# Reshaping a nanobody against ribosome hibernation promoting factor

A leucine set between two lysines in a loop is the most distinctive residue of this site on ribosome hibernation promoting factor, a protein that helps keep bacterial ribosomes dormant. Nearby lie an acidic loop and hydrophobic side chains from the helices.

Target sequence: MQVNISGHQLEVTKPLREYVELKLKKLEGHFDKITNVQVTMAVEKLKQKIEATLHIHGGEVVANAEHDDMYAAIDLLTDKLDRQLLKHKEKQQSILKGANAR

Starting nanobody: EVQLVESGGGVVQPGRSLRLSCAASGFTLSDATMHWVRQAPGKGLEWIGNIHRTGHKLYNPSLKSLVTISRDDSTNTLYLQMNSLRAEDTAIYYCARYTYLRDGYDYKPGEESWGKGTLVTVSS

Predicted structure:
């Protein structure tokens, strides 16, 4: 899994990068077809914003979150991504039972 | 009632250091993420950085080398240490608290609390 992280108005420190990568690795443990992740972090006034695009087998998953601090925003983001990946996995399992596997 | 009172501003010479204080009441600083923001004359708000409830700190990269945020939980006071001040650092400096409330599977804005600000003028 390749992870690219960029910041706008916010320094992406080593601890912050490591926290994002840790949370994404936990997602990869559940969904082992994640190939690339693009992460963008930004600050607007006080809002700490994060967006991620996950490239998976058979498509793309996009989520965003914001909070008063970036660590909380990362937690929210990964919760949203986990839910979207689970929904995608359940759809693929239903398709597999009625059609060719992916 | 949440109150934030900044102090420590004033006129300083270029190259000097200054420590700003933000006295908080009505809540415990270690239960919140606290921010420092500044506004230079004729410009918009510029986010300086924050300190997370756990003590993690994040900074605006353009200001990282000039500032350090800290918190003294025993006095419920937030600090901004500024070093090697330049004329462009002339601004009103605010401390701020911004909360989010859990709303099912997401968060929504809660309260936004600001101090009145403290003016820092860097002039020879």

Every structure and change in binding described here was computed, and none was measured. Residues are numbered sequentially along each chain, without an antibody numbering scheme.

In the starting model, that leucine, target Leu46, was surrounded by binder His35, Ala96, Tyr98 and Trp114. The target's acidic loop, carrying Asp68 and Asp69, met all three of the nanobody's complementarity-determining regions (CDRs). Each variant carried two binder mutations, made on the best design so far and judged against it.

## His56Trp/Tyr105Trp

Tryptophan replaced both His56 in CDR2, which rested on target Tyr71, and Tyr105 in CDR3, which lay against target Arg83. Predicted affinity was lower, and the starting design was kept. No reliable binding pose emerged, so crowding by the larger rings is only a possible explanation.

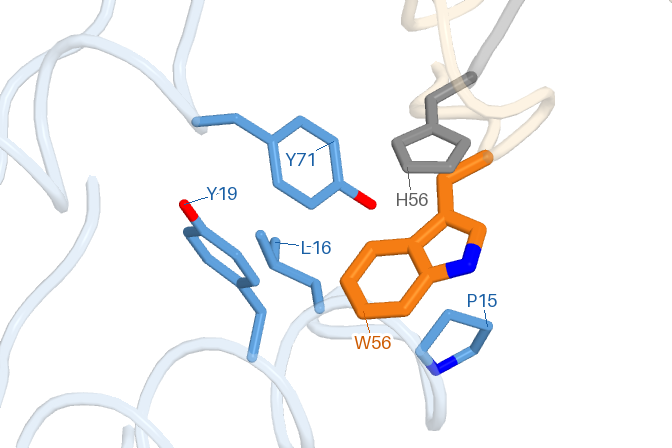
His56Trp is shown with the old side chain in gray, the new one in orange, and target Pro15, Leu16, Tyr19 and Tyr71 in blue. The close-ups each come from a single predicted structure, whose polar contacts are dashed; a bond that most other predictions lack is treated as absent in the text.

## Tyr100Gly/Asp106Asn

In CDR3, Tyr100 hydrogen-bonded to target Glu66 and lay along Glu66, His67 and Asp68, while binder Asp106 formed a salt bridge with target Lys80. Removing the ring and the charge left predicted binding essentially unchanged, and the mutations were not retained. Gly100 only grazed target Asp68 and Asn106 had no steady partner, but binder His56 gained a hydrogen bond to target Tyr71. Either the lost contacts were worth little or the new bond offset them.

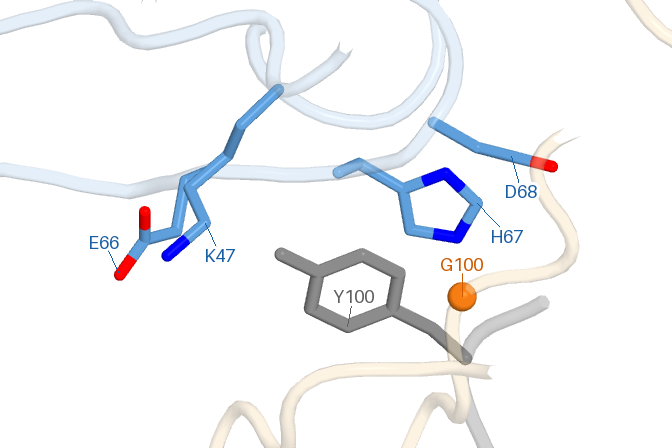
Tyr100Gly is shown beside target Lys47, Glu66, His67 and Asp68.

## His35Thr/Asn50Ser

His35 in CDR1 touched target Leu46 and hydrogen-bonded to the backbone of Asp68, whereas Asn50 in CDR2 only brushed target Gln48 and Asp68. Shortening both was predicted to destabilize the complex. The variant could not be placed with confidence, but threonine may have been too short to span the two target loops.

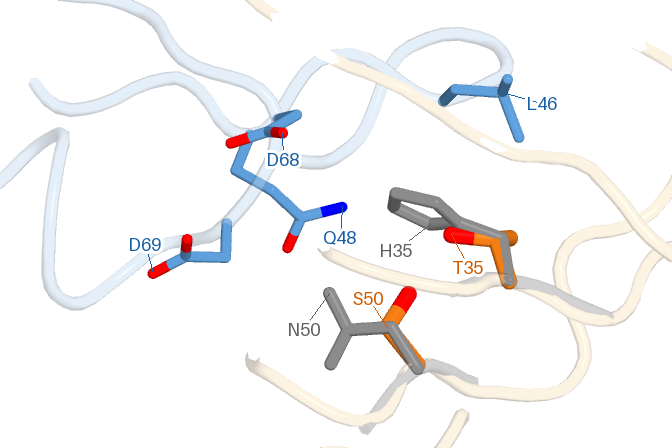
His35Thr/Asn50Ser is overlaid on the earlier pose, near target Leu46, Gln48, Asp68 and Asp69.

## Thr33Tyr/Tyr105Glu

This variant enlarged Thr33, a CDR1 residue hydrogen-bonded to target Asp69, and put an acid where Tyr105 met target Arg83. It was disfavored by the calculation, and its contacts were uncertain. Although glutamate could in principle pair with arginine, tyrosine may not have fitted the space that threonine occupied.

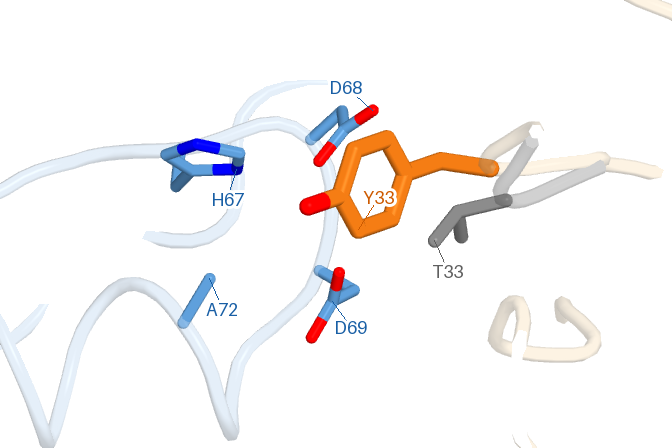
Thr33Tyr is overlaid on the earlier pose, near target His67, Asp68, Asp69 and Ala72.

## Asn50Tyr/Leu58Phe

Aromatic rings entered CDR2 in place of Asn50, at the fringe of target Gln48 and Asp68, and Leu58, which leaned on target Leu16. The variant was predicted to bind more weakly and had no well-defined pose. The two rings together may have overfilled this part of the interface.

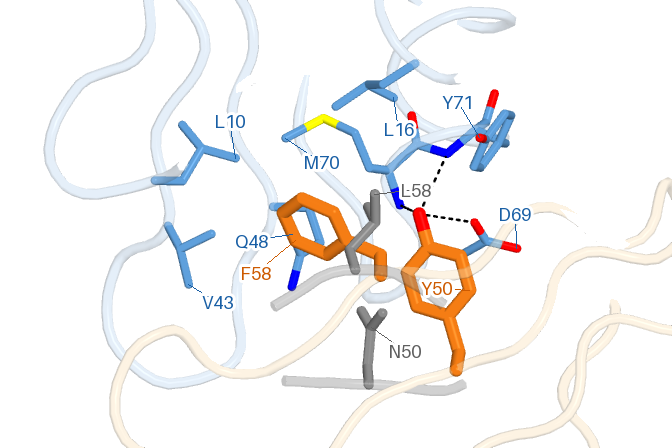
Asn50Tyr/Leu58Phe is shown among target Leu10, Leu16, Val43, Gln48 and Met70.

## Asn50Asp/Glu112Ser

Asn50, close to target Gln48 and Asp68, acquired a negative charge, while Glu112, the salt-bridge partner of target Lys45, lost one. The pair was predicted to impair binding. No dependable geometry was obtained, though repulsion from the acidic loop and loss of the salt bridge are both plausible causes.

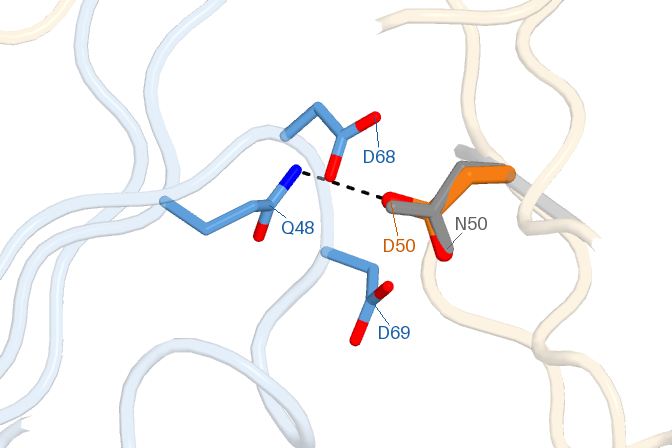
Asn50Asp is shown beside target Gln48, Asp68 and Asp69.

## Arg102Lys/Asp106Gly

Of these CDR3 residues, Arg102 had no lasting target contact and Asp106 paired with target Lys80. Predicted affinity fell, and the pose was too uncertain to say why. Since the variant containing Asp106Asn had lost the same salt bridge without net cost, a change in loop shape or flexibility may have been involved.

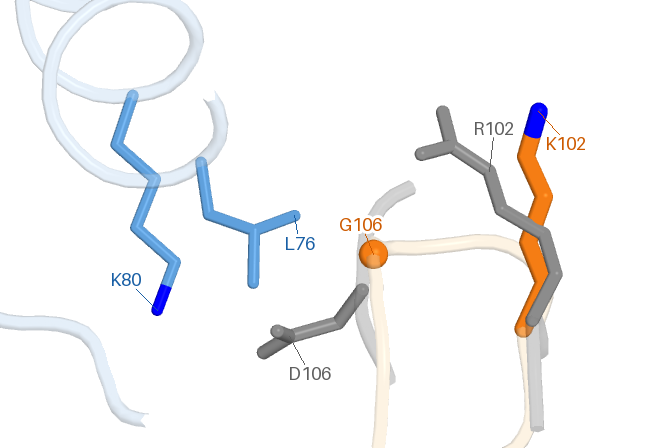
Arg102Lys/Asp106Gly is overlaid on the earlier pose, near target Leu76 and Lys80.

## Tyr98Trp/Tyr107Arg

Binder Tyr98 lay against target Leu46, Lys47 and Asp68, and binder Tyr107 covered target His67 and Leu76. The calculation disfavored their replacement, leaving the starting design as the best so far. The new contacts could not be assigned. Extra bulk at position 98 or a positive charge beside a leucine could each have been costly.

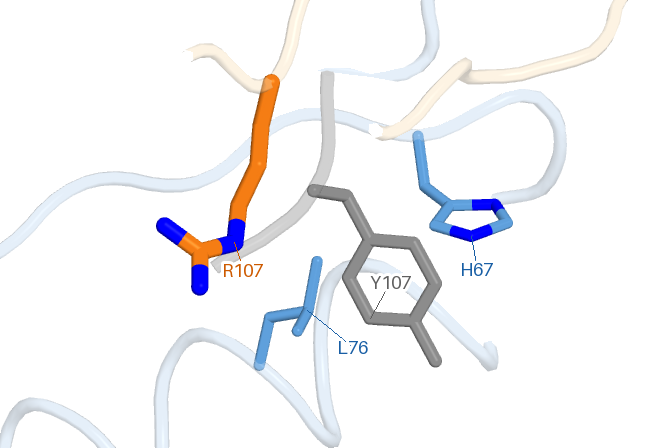
Tyr107Arg is overlaid on the earlier pose, near target His67 and Leu76.

## His52Tyr/Tyr98Thr

His52 in CDR2 hydrogen-bonded to target Asp69 and touched Tyr71. It was enlarged, while binder Tyr98, against target Leu46, Lys47 and Asp68, was made smaller. The variant was predicted to bind far more tightly and became the best design so far, with both mutations carried forward.

Tyr52 contacted target Gln48, Asp69, Met70 and Tyr71, hydrogen-bonding to Gln48 and the Met70 backbone. Thr98 touched only Leu46. Elsewhere, binder Asn50 gained a hydrogen bond to Gln48, and Thr33 switched from target Asp69 to the Asp68 backbone, to which binder His35 no longer bonded. Tyrosine probably reached partners that histidine could not, and the smaller residue at 98 may have let the nanobody settle into place. The variant did not separate these effects.

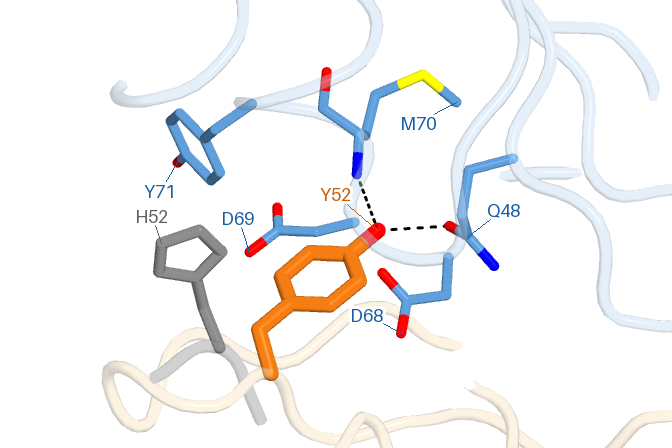
His52Tyr is shown with target Gln48, Asp68, Asp69, Met70 and Tyr71.

## His35Ala/Tyr107Asn

Rings were removed from His35, which still touched target Leu46, and Tyr107, which covered target His67 and Leu76. Predicted affinity was much lower than for the new best design, and no convincing pose was found. Lost packing around either leucine could account for this.

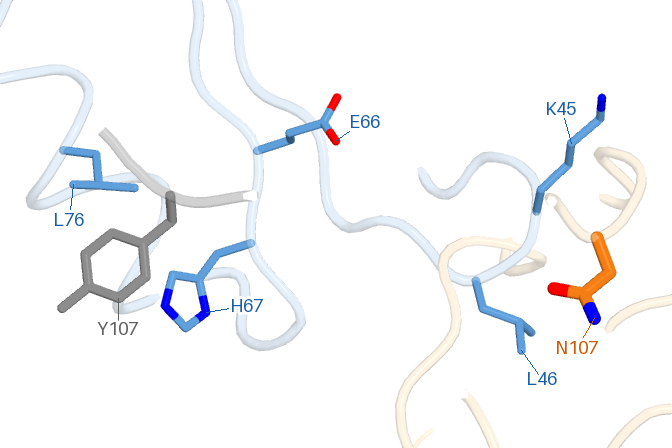
Tyr107Asn is overlaid on the earlier pose, with target Lys45, Leu46, Glu66, His67 and Leu76.

## Tyr52Phe/Thr99Val

Each mutation eliminated a hydroxyl, one from Tyr52, bonded to target Gln48 and the Met70 backbone, and one from Thr99, which skimmed target Asp68. These modest chemical changes were predicted to destabilize the complex greatly. Phenylalanine cannot make tyrosine's side-chain hydrogen bonds, which suggests a cause, but the pose was unresolved and Val99 may have contributed.

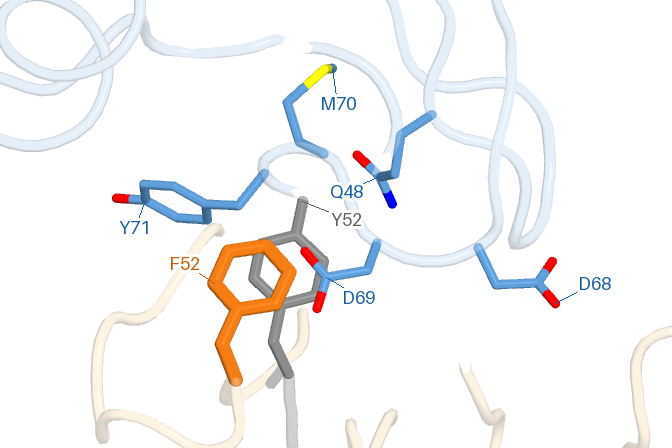
Tyr52Phe is shown with target Gln48, Asp68, Asp69, Met70 and Tyr71.

## Arg53His/His56Tyr

In the best design so far, Arg53 of CDR2 formed a salt bridge with target Asp68, and His56 rested on target Tyr71. Replacing them was predicted to impair binding severely, with no trustworthy arrangement of the chains. Histidine, shorter and mostly neutral, was probably a poor substitute for arginine beside the acidic loop, and the larger ring at 56 may also have interfered.

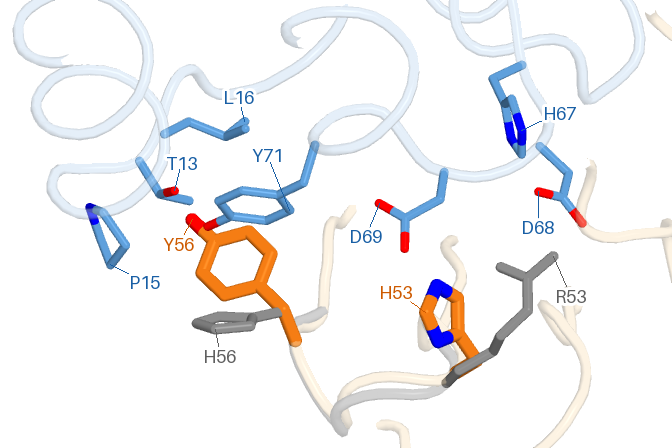
Arg53His/His56Tyr is overlaid on the earlier pose, near target Pro15, Asp68, Asp69 and Tyr71.

## Thr33His/Tyr100Thr

Thr33 held the backbone of target Asp68 by a hydrogen bond, while Tyr100 bonded to target Glu66 and lay along His67 and Asp68. The variant was strongly disfavored by the calculation, and its placement was doubtful. Because glycine had been tolerated at 100, albeit in the starting design, suspicion falls more on the added bulk at 33.

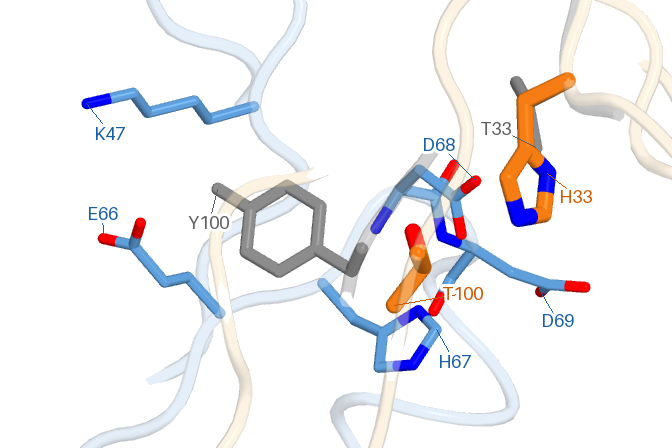
Thr33His/Tyr100Thr is overlaid on the earlier pose, near target Lys47 and Glu66 through Asp69.

## Thr98Tyr/Asp103Tyr

Thr98, in contact with target Leu46, reverted to tyrosine, and Asp103, which had no steady partner, also became tyrosine. Predicted affinity dropped sharply. Tyr98 touched target Leu46 and Lys47, while Tyr103 remained unengaged. Binder Tyr52 lost its bond to the Met70 backbone, and His56 moved from target Tyr71 to Thr13 and Pro15. The ring at 98 may thus have displaced CDR2 from a distance.

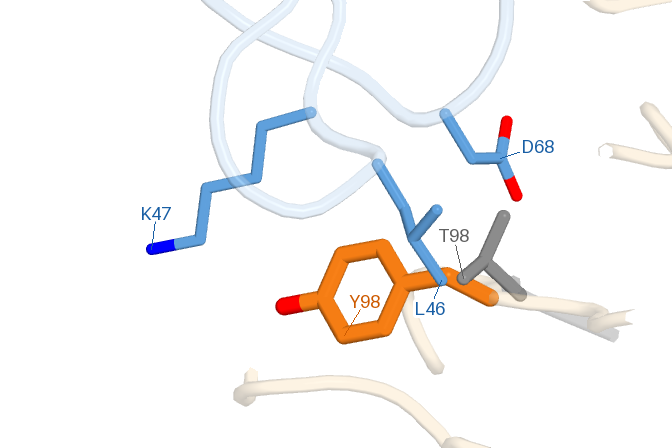
Thr98Tyr is shown beside target Leu46, Lys47 and Asp68.

## Tyr100Trp/Tyr107Asp

Tyr100, bonded to target Glu66 and lying along His67 and Asp68, became a larger aromatic residue, and Tyr107, on target His67 and Leu76, became a small acid. The pair was predicted to improve binding and was carried forward in the new best design so far.

Trp100 kept the same packing partners and gave up the Glu66 bond, while its backbone formed a hydrogen bond to target Asp68. Asp107 made only glancing contact with His67 and Leu76. The broader ring and the backbone bond probably outweighed the lost packing, although neither mutation was tested alone.

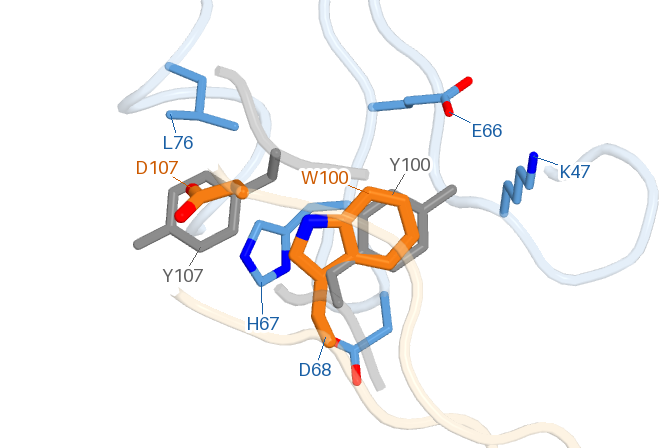
Tyr100Trp/Tyr107Asp is shown with target Lys47, Glu66, His67, Asp68 and Leu76.

## Tyr52Trp/Thr98Ser

This variant enlarged Tyr52, which bridged target Gln48 and the Met70 backbone, and trimmed a methyl group from Thr98 beside target Leu46. It was predicted to bind much more weakly. Trp52 touched the same residues but made neither hydrogen bond, Ser98 scarcely reached Leu46, and binder Trp100 lost its backbone bond to Asp68. Aromatic surface apparently could not replace a well-placed hydroxyl, and serine may have been too small.

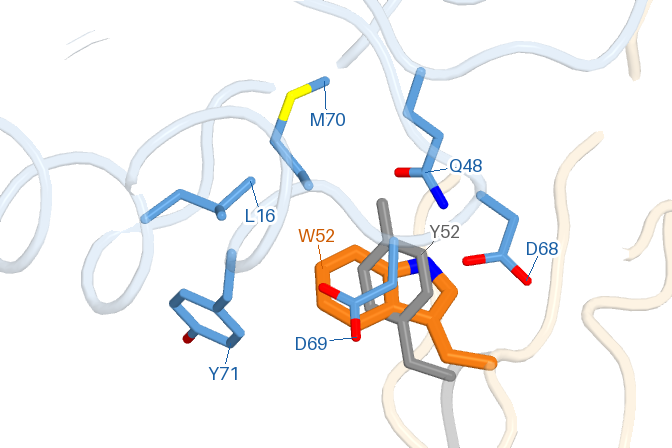
Tyr52Trp is shown among target Leu16, Gln48, Asp69, Met70 and Tyr71.

## Tyr52Thr/Leu58Tyr

Tyrosine was removed from position 52, where it bonded to target Gln48 and Met70, and introduced at Leu58, which leaned on target Leu16. The calculation heavily disfavored the exchange. Thr52 touched only target Asp69, whereas Tyr58 packed broadly and hydrogen-bonded to Asp69 and the Met70 backbone. However, binder Trp47 left target Leu10, and Trp100 lost its backbone bond to Asp68. Reaching Met70 from another position seems to have disturbed the surrounding fit.

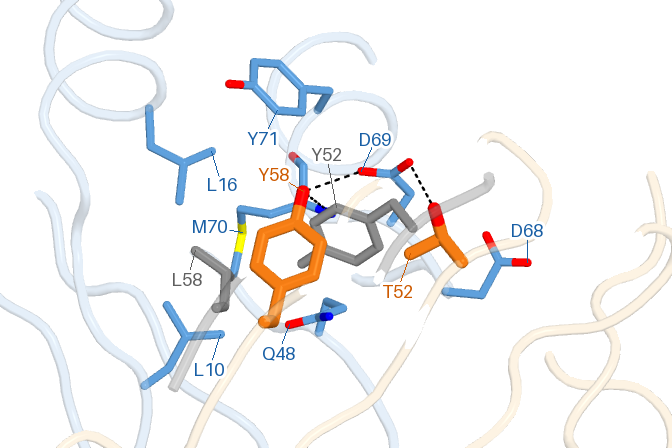
Tyr52Thr/Leu58Tyr is shown among target Leu10, Leu16, Gln48, Asp69 and Met70.

## Thr98Tyr/Asp107Tyr

The original tyrosines were restored at Thr98, which touched target Leu46, and Asp107, which grazed target His67 and Leu76. Predicted affinity was far lower. Tyr98 regained target Lys47 and Asp68, but Tyr107 found no steady contact. As in the earlier reversion at 98, binder Tyr52 lost its Met70 bond and Thr33 its packing on Asp68. The repetition supports the inference that a ring here disrupted contacts elsewhere.

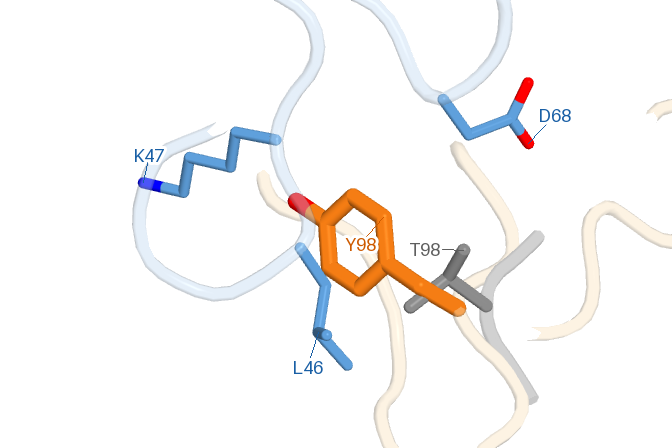
Thr98Tyr is shown with target Leu46, Lys47 and Asp68.

## What the target wants from a binder

The best design overall was His52Tyr/Tyr98Thr/Tyr100Trp/Tyr107Asp. It was predicted to bind far more tightly than the start, although confidence in its modelled interface was only moderate.

Final sequence: EVQLVESGGGVVQPGRSLRLSCAASGFTLSDATMHWVRQAPGKGLEWIGNIYRTGHKLYNPSLKSLVTISRDDSTNTLYLQMNSLRAEDTAIYYCARTTWLRDGYDDKPGEESWGKGTLVTVSS

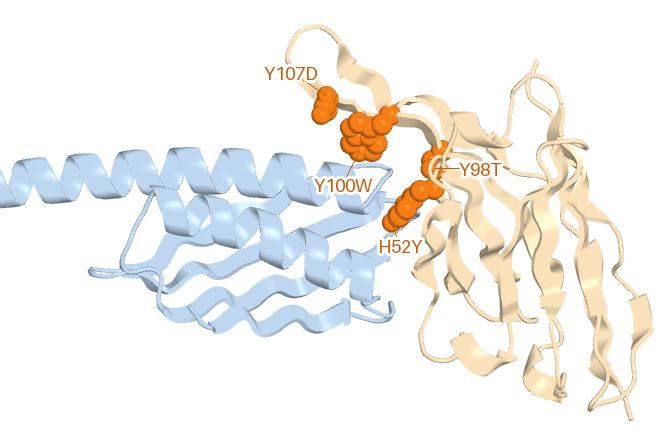
The whole final complex is shown with the target in pale blue, the binder in pale orange, and side chains that differ from the start as orange spheres.

The predictions favored tyrosine at binder position 52, hydrogen-bonded to target Gln48 and the Met70 backbone, together with a compact threonine at 98. That threonine joined binder His35, Glu112 and Trp114 around target Leu46. At target Asp68, the preferred arrangement combined a small polar Thr33, a positive Arg53 and a broad aromatic Trp100, the last introduced alongside Asp107. Binder Trp47 and Leu58 supplied hydrophobic cover for target Leu10, Val43 and Leu16, while binder Tyr59 and Lys64, which were never varied, held target Glu11.

The calculation disfavored variants with larger rings at binder positions 33, 56, 58 or 98, smaller residues at 35, or replacements for Asn50, Tyr52 or Arg53. Because mutations came in pairs, these preferences are inferences, best supported at 52 and 98. Across the series, the predictions favored side chains sized to preserve the hydrogen bonds around the acidic loop over those that simply touched more of the target.